Tuning a nanobody against a TfoX/Sxy family protein

A methionine, the second of two in a row, sits in a loop of the target, a TfoX/Sxy family protein from Bacteroidota. In the starting model, residues from two of a nanobody's three binding loops (CDRs) gathered around its flexible, nonpolar side chain. Every structure and binding outcome described here was computed, not measured.

Target sequence: MAYDELLADRIRHILKSRHVVFTEKKMMGGIGFMVDDKLCIGIFRNELMCRVHPEKMPDYLERTGARQMMHGKRQMKGYLNIADEGFDMDSDLEFWVQACLLFNPLAKSSKKKK

Starting nanobody: QVQLVESGGGLVQAGGSLRLSCAASGSNISLYLMGWYRQAPGKQRDFLAVITSDGGTNYADSVKGRFTISRDNAKNTAYLQMNSLKVEDTAVYYCAASDPEFPDVIYWGQGTQVTVSS

A model of the two together, with the target as the first chain:
């Protein structure tokens, strides 16, 4: 597989335990967890991909393993990559899932692009 | 949106090499994750390789060390260099691009046939 399946299971467990309705969607080199038909949290390669409130990015970027998601030189506004050390502990993964769930109601839907 | 057209497929002997091209139009690929997939008859479409806009790469284990993805943003084109080809590499090969704003949206090419003979 192109992404960390064990990390995916950990995310599934958290979302299910919180009674969050989600679907899974394969992405290029990863997997996305869709909440309310919007990308909420995902995995790219072996890193967590978090969609979070852009105004909180400066604080989130101070956390261990967190980096601004980039497309080349272009910053992807509101997207973070989290390296393994940033989600190794269950409490750290739960923090990131919660950060993504907090933003999700405000997230822009890809369905409006079509 | 972006349109992708693959070329360079064909018949090649086992152990041989082939280079696939993916010409993009309608958008500048410098903003996109670009990737290659393949699909053999009766099988699911398999991920092979991805290249980020800044050149970072990741490969499926089945092709690591034999295939190389690259991009030429000036030519709006992505490539897959395939070396040491095996009969089991026979498939339709697809170029793919990930939407720069919505990573869950993938645009697909029409595919190009690669046939590896023993």
């Amino acid at each position: 597989m192109a992404y960390d399946e064990l990390l995916a299971d950990r995310i599934r467990h958290i979302l299910k335990s919180r009674h969050v309705v989600f679907t899974e969607k394969k992405m290029m080199g990863g997997i996305g967890f869709m909440v309310d038909d919007k990308l909420c949290i995902g995995i790219f390669r072996n890193e967590l991909m978090c969609r979070v409130h852009p105004e909180k990015m400066p604080d989130y970027l101070e956390r261990t393993g967190a980096r601004q998601m980039m497309h080349g030189k272009r910053q992807m506004k509101g997207y973070l990559n989290i390296a393994d050390e940033g989600f190794d502990m269950d409490s750290d993964l739960e923090f990131w899932v919660q950060a993504c769930l907090l933003f999700n109601p405000l997230a822009k839907s890809s369905k409006k692009k079509k | 949106q972006v349109q992708l057209v693959e070329s360079g497929g064909g018949l090649v002997q086992a152990g041989g090499s082939l280079r696939l091209s993916c010409a993009a139009s309608g958008s500048n690929i410098s903003l996109y994750l670009m990737g290659w997939y393949r699909q053999a008859p009766g099988k699911q479409r398999d991920f092979l390789a991805v290249i980020t806009s800044d050149g970072g790469t990741n490969y499926a284990d089945s092709v690591k060390g034999r295939f190389t993805i690259s991009r030429d943003n000036a030519k709006n084109t992505a490539y897959l260099q395939m070396n040491s080809l095996k009969v089991e590499d026979t498939a339709v090969y697809y170029c793919a691009a990930s939407d720069p704003e919505f990573p869950d949206v993938i645009y697909w090419g029409q595919g190009t046939q690669v046939t590896v003979s023993s």

Numbering runs sequentially along each chain, with no antibody scheme, making that methionine target M28. Each round mutated the incumbent, the best design so far, and was judged against it.

Round 1 combined L31→R in CDR1 with S53→V in CDR2 and was computed to be unfavorable. Binder position 31 kept its hydrogen bond to target H71, a backbone bond that needs no particular side chain. Binder S53 had hydrogen-bonded to the backbone of target G72, whereas valine, lacking a hydroxyl, only rested against H71 and G72. The salt bridge from binder D99 to target K113 also disappeared.

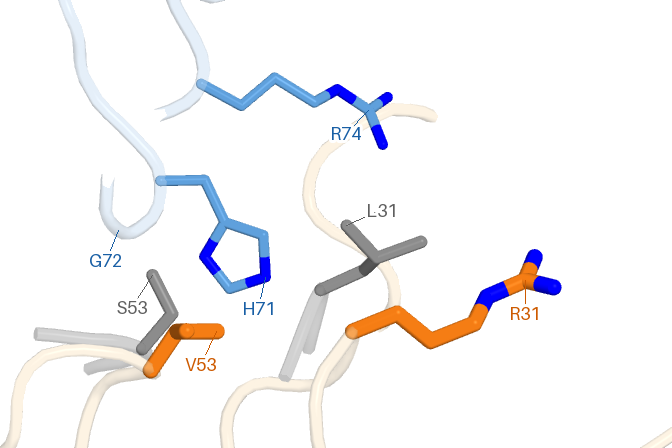
L31→R and S53→V near target H71, G72 and R74, with old side chains in gray, new ones in orange and target residues in blue. The close-ups each come from a single predicted structure, whose polar contacts are dashed; the discussion ignores those that don't recur across predictions.

In round 2, G35→W in CDR1 with S53→Q was computed to be strongly unfavorable. Binder G35 had grazed target M28, and the variant could not be placed on the target with confidence. Tryptophan may not fit where glycine did, although the glutamine could also have been responsible.

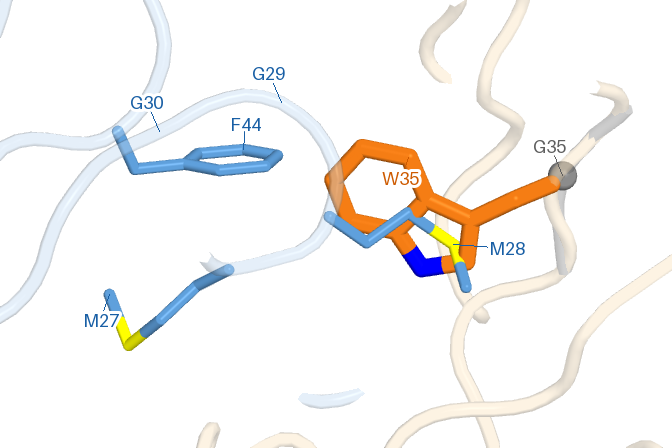
G35→W overlaid on the earlier pose, near target M27, M28, G29 and F44.

Round 3 tried G35→K and S53→H, and the computed effect was again strongly unfavorable. No reliable pose emerged, leaving no new contacts to inspect. Crowding near target M28 and loss of the serine's bond to target G72 were both plausible causes.

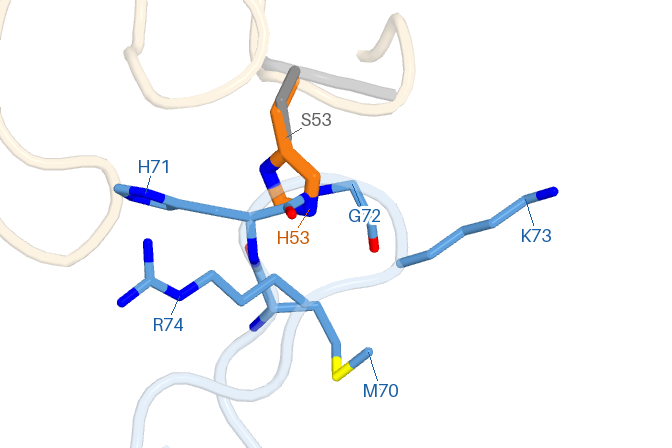
S53→H overlaid on the earlier pose, beside target M70, H71 and G72.

G56→R in CDR2, alone in round 4, was computed to be about neutral. The glycine's backbone hydrogen bond to target R45 vanished, and the arginine found no steady partner. Binder V50 gained contact with target F44, perhaps offsetting the loss. The starting design remained the incumbent.

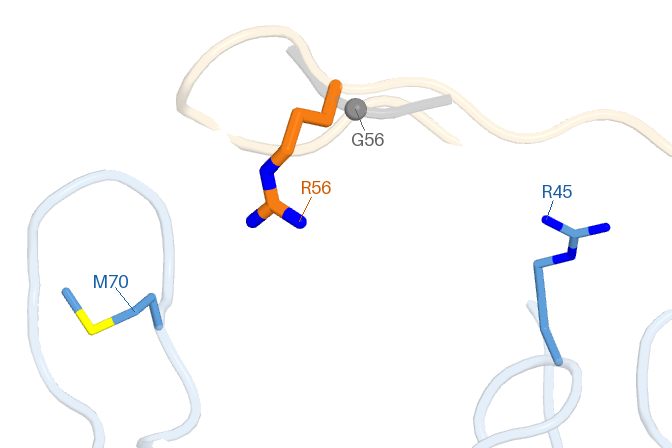
G56→R with target R45 and M70.

Round 5 made two CDR3 mutations, S98→A and V105→Y, which were computed to be favorable and were carried forward. Alanine touched target M28 more lightly than serine had, and tyrosine made no lasting contact where valine had brushed target S110. The benefit may have been indirect, since binder F47 now met target M28, V50 met target F44, and P100 met target H71. Binder P103 and D104 lost some contacts, however, so the explanation remained incomplete.

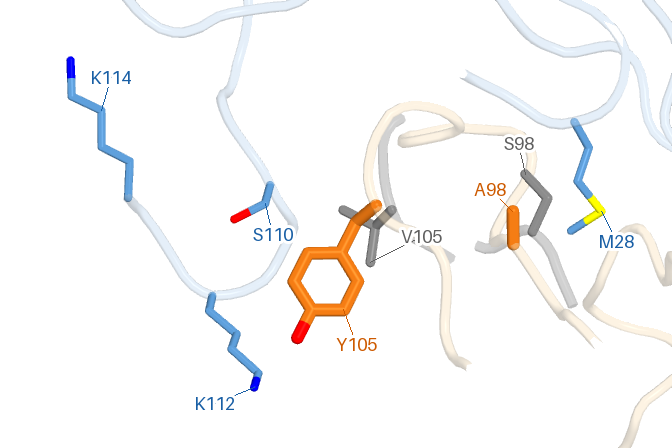
S98→A and V105→Y with target M28, S110 and K112.

Round 6 paired L33→N in CDR1 with G56→R. Computed to be favorable, this design became the incumbent. Binder position 33 stayed at the fringe of target M28. Position 56 went from skimming target R45 to lying against target F44, despite the like charge of target R67 nearby. Arginine's long chain and flat end suit an aromatic neighbor. Binder N58 also gained contact with F44 and a hydrogen bond to the backbone of target G29. Both the background and the accompanying mutation differed from round 4, so neither mutation could take sole credit.

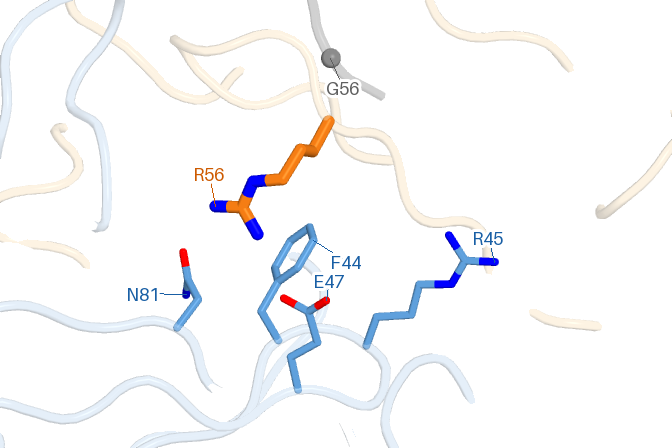
G56→R among target F44, R45, E47 and N81.

S30→D in CDR1 and N58→D in CDR2 were computed to be unfavorable in round 7. Binder position 30, previously free of the target, merely grazed its G72. Binder N58 had hydrogen-bonded to the backbones of target A2 and G29 and leaned on F44 and R45, but aspartate kept only faint contact with A2 and R45. Asparagine can donate hydrogen bonds to backbone carbonyls and charged aspartate cannot, which probably mattered here.

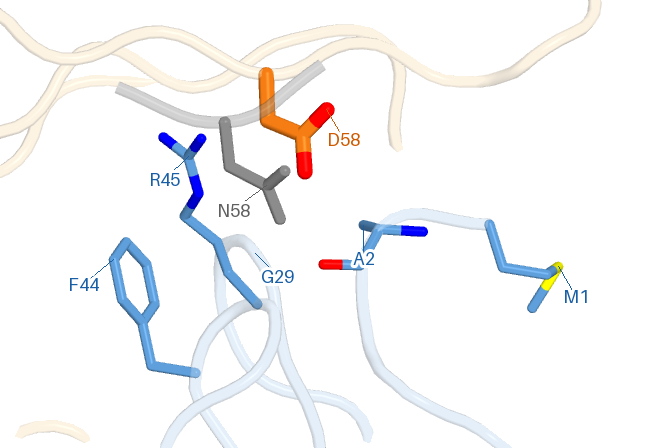
N58→D with target A2, G29, F44 and R45.

Round 8 brought T52→I in CDR2 and D104→Y in CDR3, with essentially no computed change, and neither was kept. Isoleucine lay against target F44 as threonine had. Tyrosine retained the aspartate's contact with target K25, reached M34 and L39, and hydrogen-bonded to S110. Meanwhile binder S53 lost its bond to target G72, and binder R56 traded target F44 for a hydrogen bond to N81. Gains and losses apparently canceled.

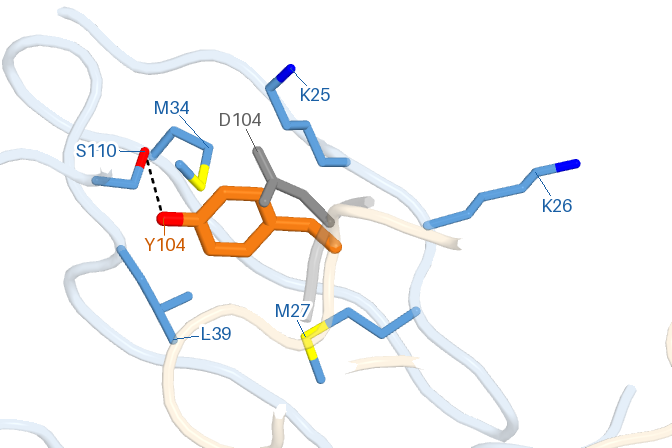
D104→Y with target K25, M34, L39 and S110.

For round 9, the CDR2 pair S53→V and Y59→H was computed to be strongly unfavorable. Valine again gave up the hydrogen bond to target G72 and settled against H71, while histidine lost the tyrosine's light touch on target M1 and A2. The echo of round 1 suggested that the serine's hydroxyl was useful, though these modest contact changes did not explain the size of the drop.

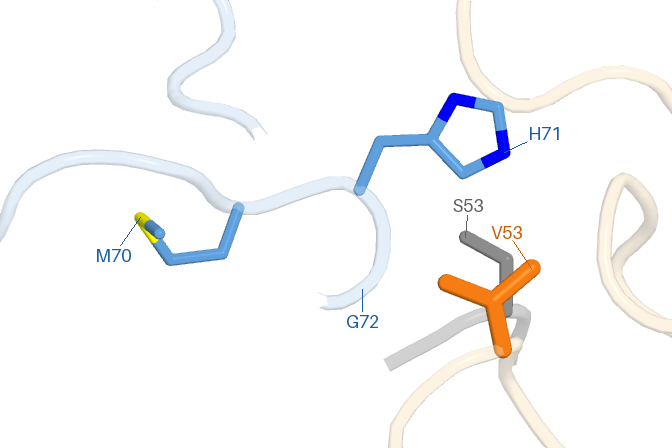
S53→V beside target M70, H71 and G72.

Round 10 introduced N33→Y in CDR1 and D99→W in CDR3, and the computed result was unfavorable. Tyrosine remained peripheral, just reaching target M28 and M69. Tryptophan pressed against target H71, which aspartate had only brushed, but binder S53 lost its bond to target G72. The added bulk may have disturbed the fit along this target loop.

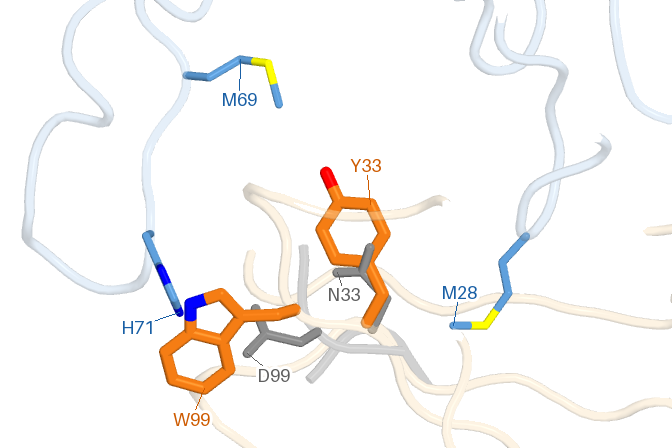
N33→Y and D99→W with target M28, M69 and H71.

R56→S, the only mutation in round 11, was computed to be unfavorable. The short serine lost the arginine's contact with target F44 and scarcely reached R45, and binder N58 came away from F44 too. This isolated the arginine's value in the incumbent. Taken with round 4, it suggested that arginine helped when its surroundings let it lie against F44.

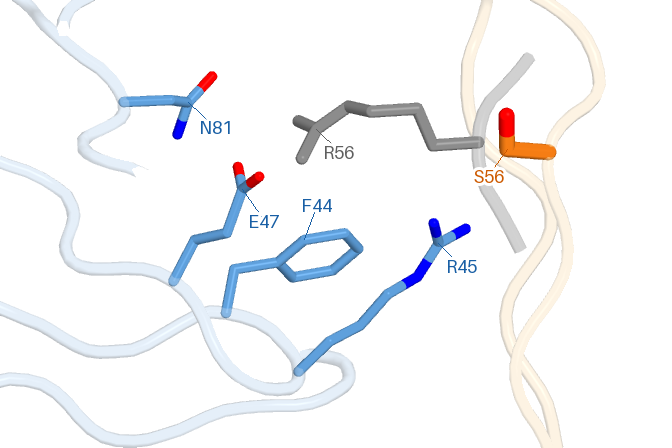
R56→S among target F44, R45, E47 and N81.

In round 12, T52→I with R56→Y was computed to be strongly unfavorable. Binder position 52 stayed on target F44, but the tyrosine lay against target R45 instead of F44. Binder V50 also left F44, binder Y37 left target M28, and binder N58 lost its bond to target G29. A new salt bridge from binder D54 to R45 evidently did not compensate. Since I52 had appeared in a neutral pair, tyrosine was the likelier cause.

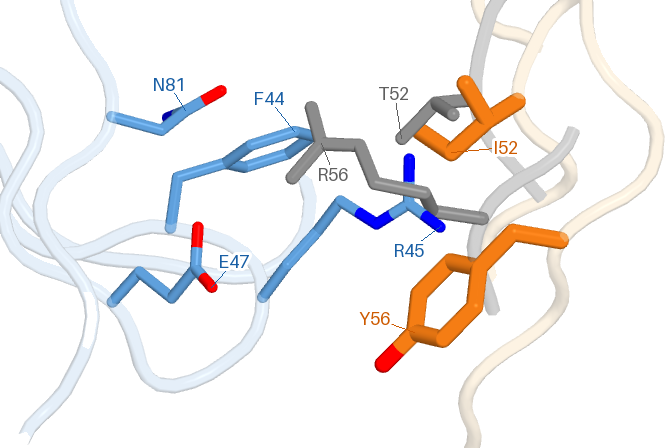
T52→I and R56→Y with target F44, R45, E47 and N81.

Round 13 joined T57→I in CDR2 to D104→Y, a combination computed to be strongly unfavorable. Binder T57 had lightly touched target F44 and R45, and binder D104 had rested on target K25, but the variant gave no trustworthy pose. The tyrosine had been tolerated in round 8, which cast suspicion on I57 or on the pairing.

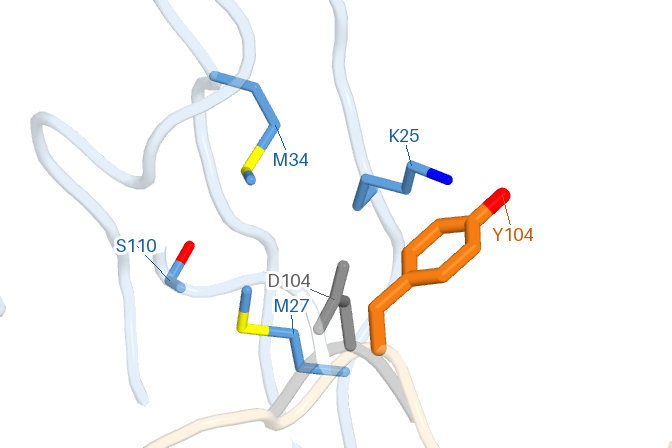
D104→Y overlaid on the earlier pose, near target K25, M27, M34 and S110.

V50→I and S53→D, both in CDR2, were computed to be strongly unfavorable in round 14. Locally little seemed amiss: isoleucine kept valine's contacts with target M28 and F44, and aspartate kept the bond to target G72 while adding one to H71. Yet binder T52 and R56 both lost F44, and binder N58 lost its bond to target G29. Slightly larger side chains may have displaced their neighbors, and preserving the G72 bond was not enough.

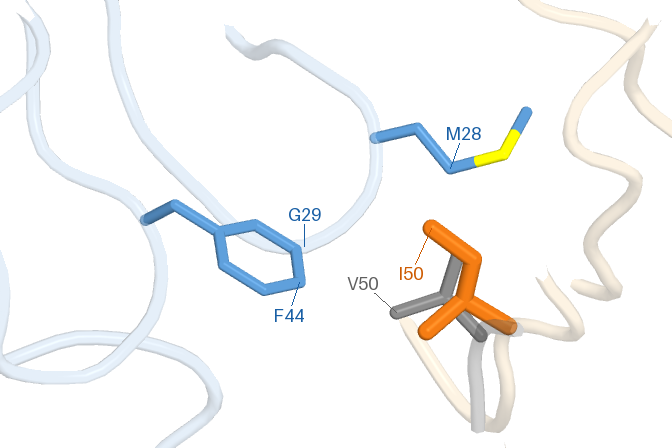
V50→I with target M28, G29 and F44.

Round 15 tested D54→I in CDR2 with Y105→Q in CDR3 and was computed to be unfavorable. Binder position 54 shifted from target M70 to G72, and glutamine reached target S110 where tyrosine had lacked a steady partner. Binder R56 ended up near target R45, so repulsion between positive charges may have contributed.

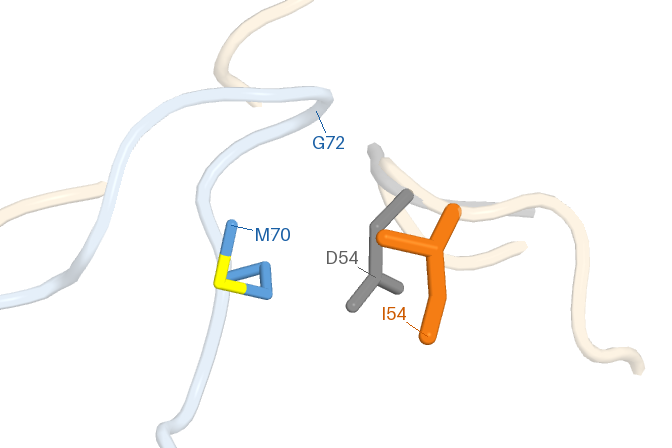
D54→I beside target M70 and G72.

Round 16 made the single CDR3 mutation E101→L, which was computed to be favorable and was kept. Glutamate had formed a salt bridge with target R74 and touched M76. Leucine gave up the bridge and nestled among target H71, M76 and Y79. Binder L31 also gained side-by-side contact with H71, and binder Y107 hydrogen-bonded to target K112. Exposed salt bridges often contribute little because water competes for both charges, so this patch of rings and methionine was probably better served by a nonpolar side chain.

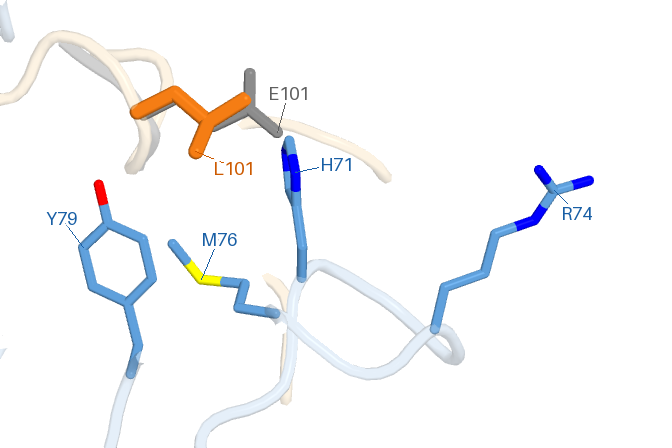
E101→L with target H71, R74, M76 and Y79.

That design was the best overall. It carried L33→N, G56→R, S98→A, E101→L and V105→Y, which together were computed to be strongly favorable relative to the start, and its interface was predicted with confidence.

Final nanobody: QVQLVESGGGLVQAGGSLRLSCAASGSNISLYNMGWYRQAPGKQRDFLAVITSDGRTNYADSVKGRFTISRDNAKNTAYLQMNSLKVEDTAVYYCAAADPLFPDYIYWGQGTQVTVSS

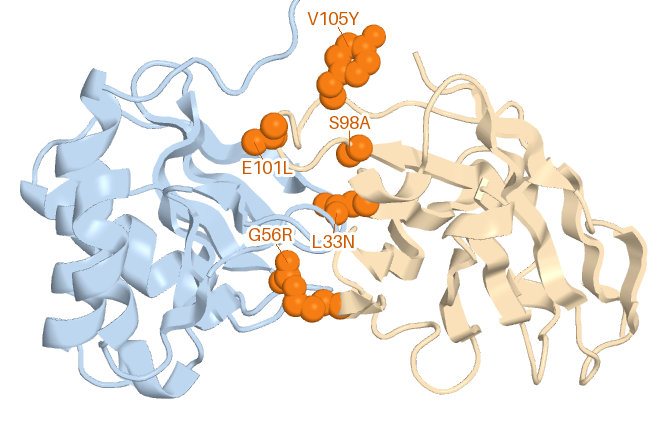
The final complex, with the target in pale blue, the binder in pale orange and side chains that differ from the start as orange spheres.

Against this target, the predictions favor a binder that covers target M28 and F44 with closely fitted side chains. Binder framework residues Y37 and F47 joined V50 around M28, while V50, T52, R56 and N58 surrounded F44. At binder position 56 they favor arginine over serine, and at 101 leucine over glutamate, facing target H71, M76 and Y79. These two preferences have the cleanest support because single mutations isolated them.

Around that center, the predictions favor small, neutral hydrogen-bonding residues that engage the target's backbone: binder S53 for G72, and binder N58 for A2 and G29. In CDR3, the best model placed an acidic D104 against target K25, P103 on target M27, and the aromatic F102, Y105 and Y107 along the target's lysine-rich tail. Though the evidence came from paired mutations, the predictions argue against large residues at binder position 35, replacing S53, aspartate at 58, and changes at 50, 56 or 57 that could unsettle the fit around target F44. A new contact is best weighed against what the neighboring residues lose.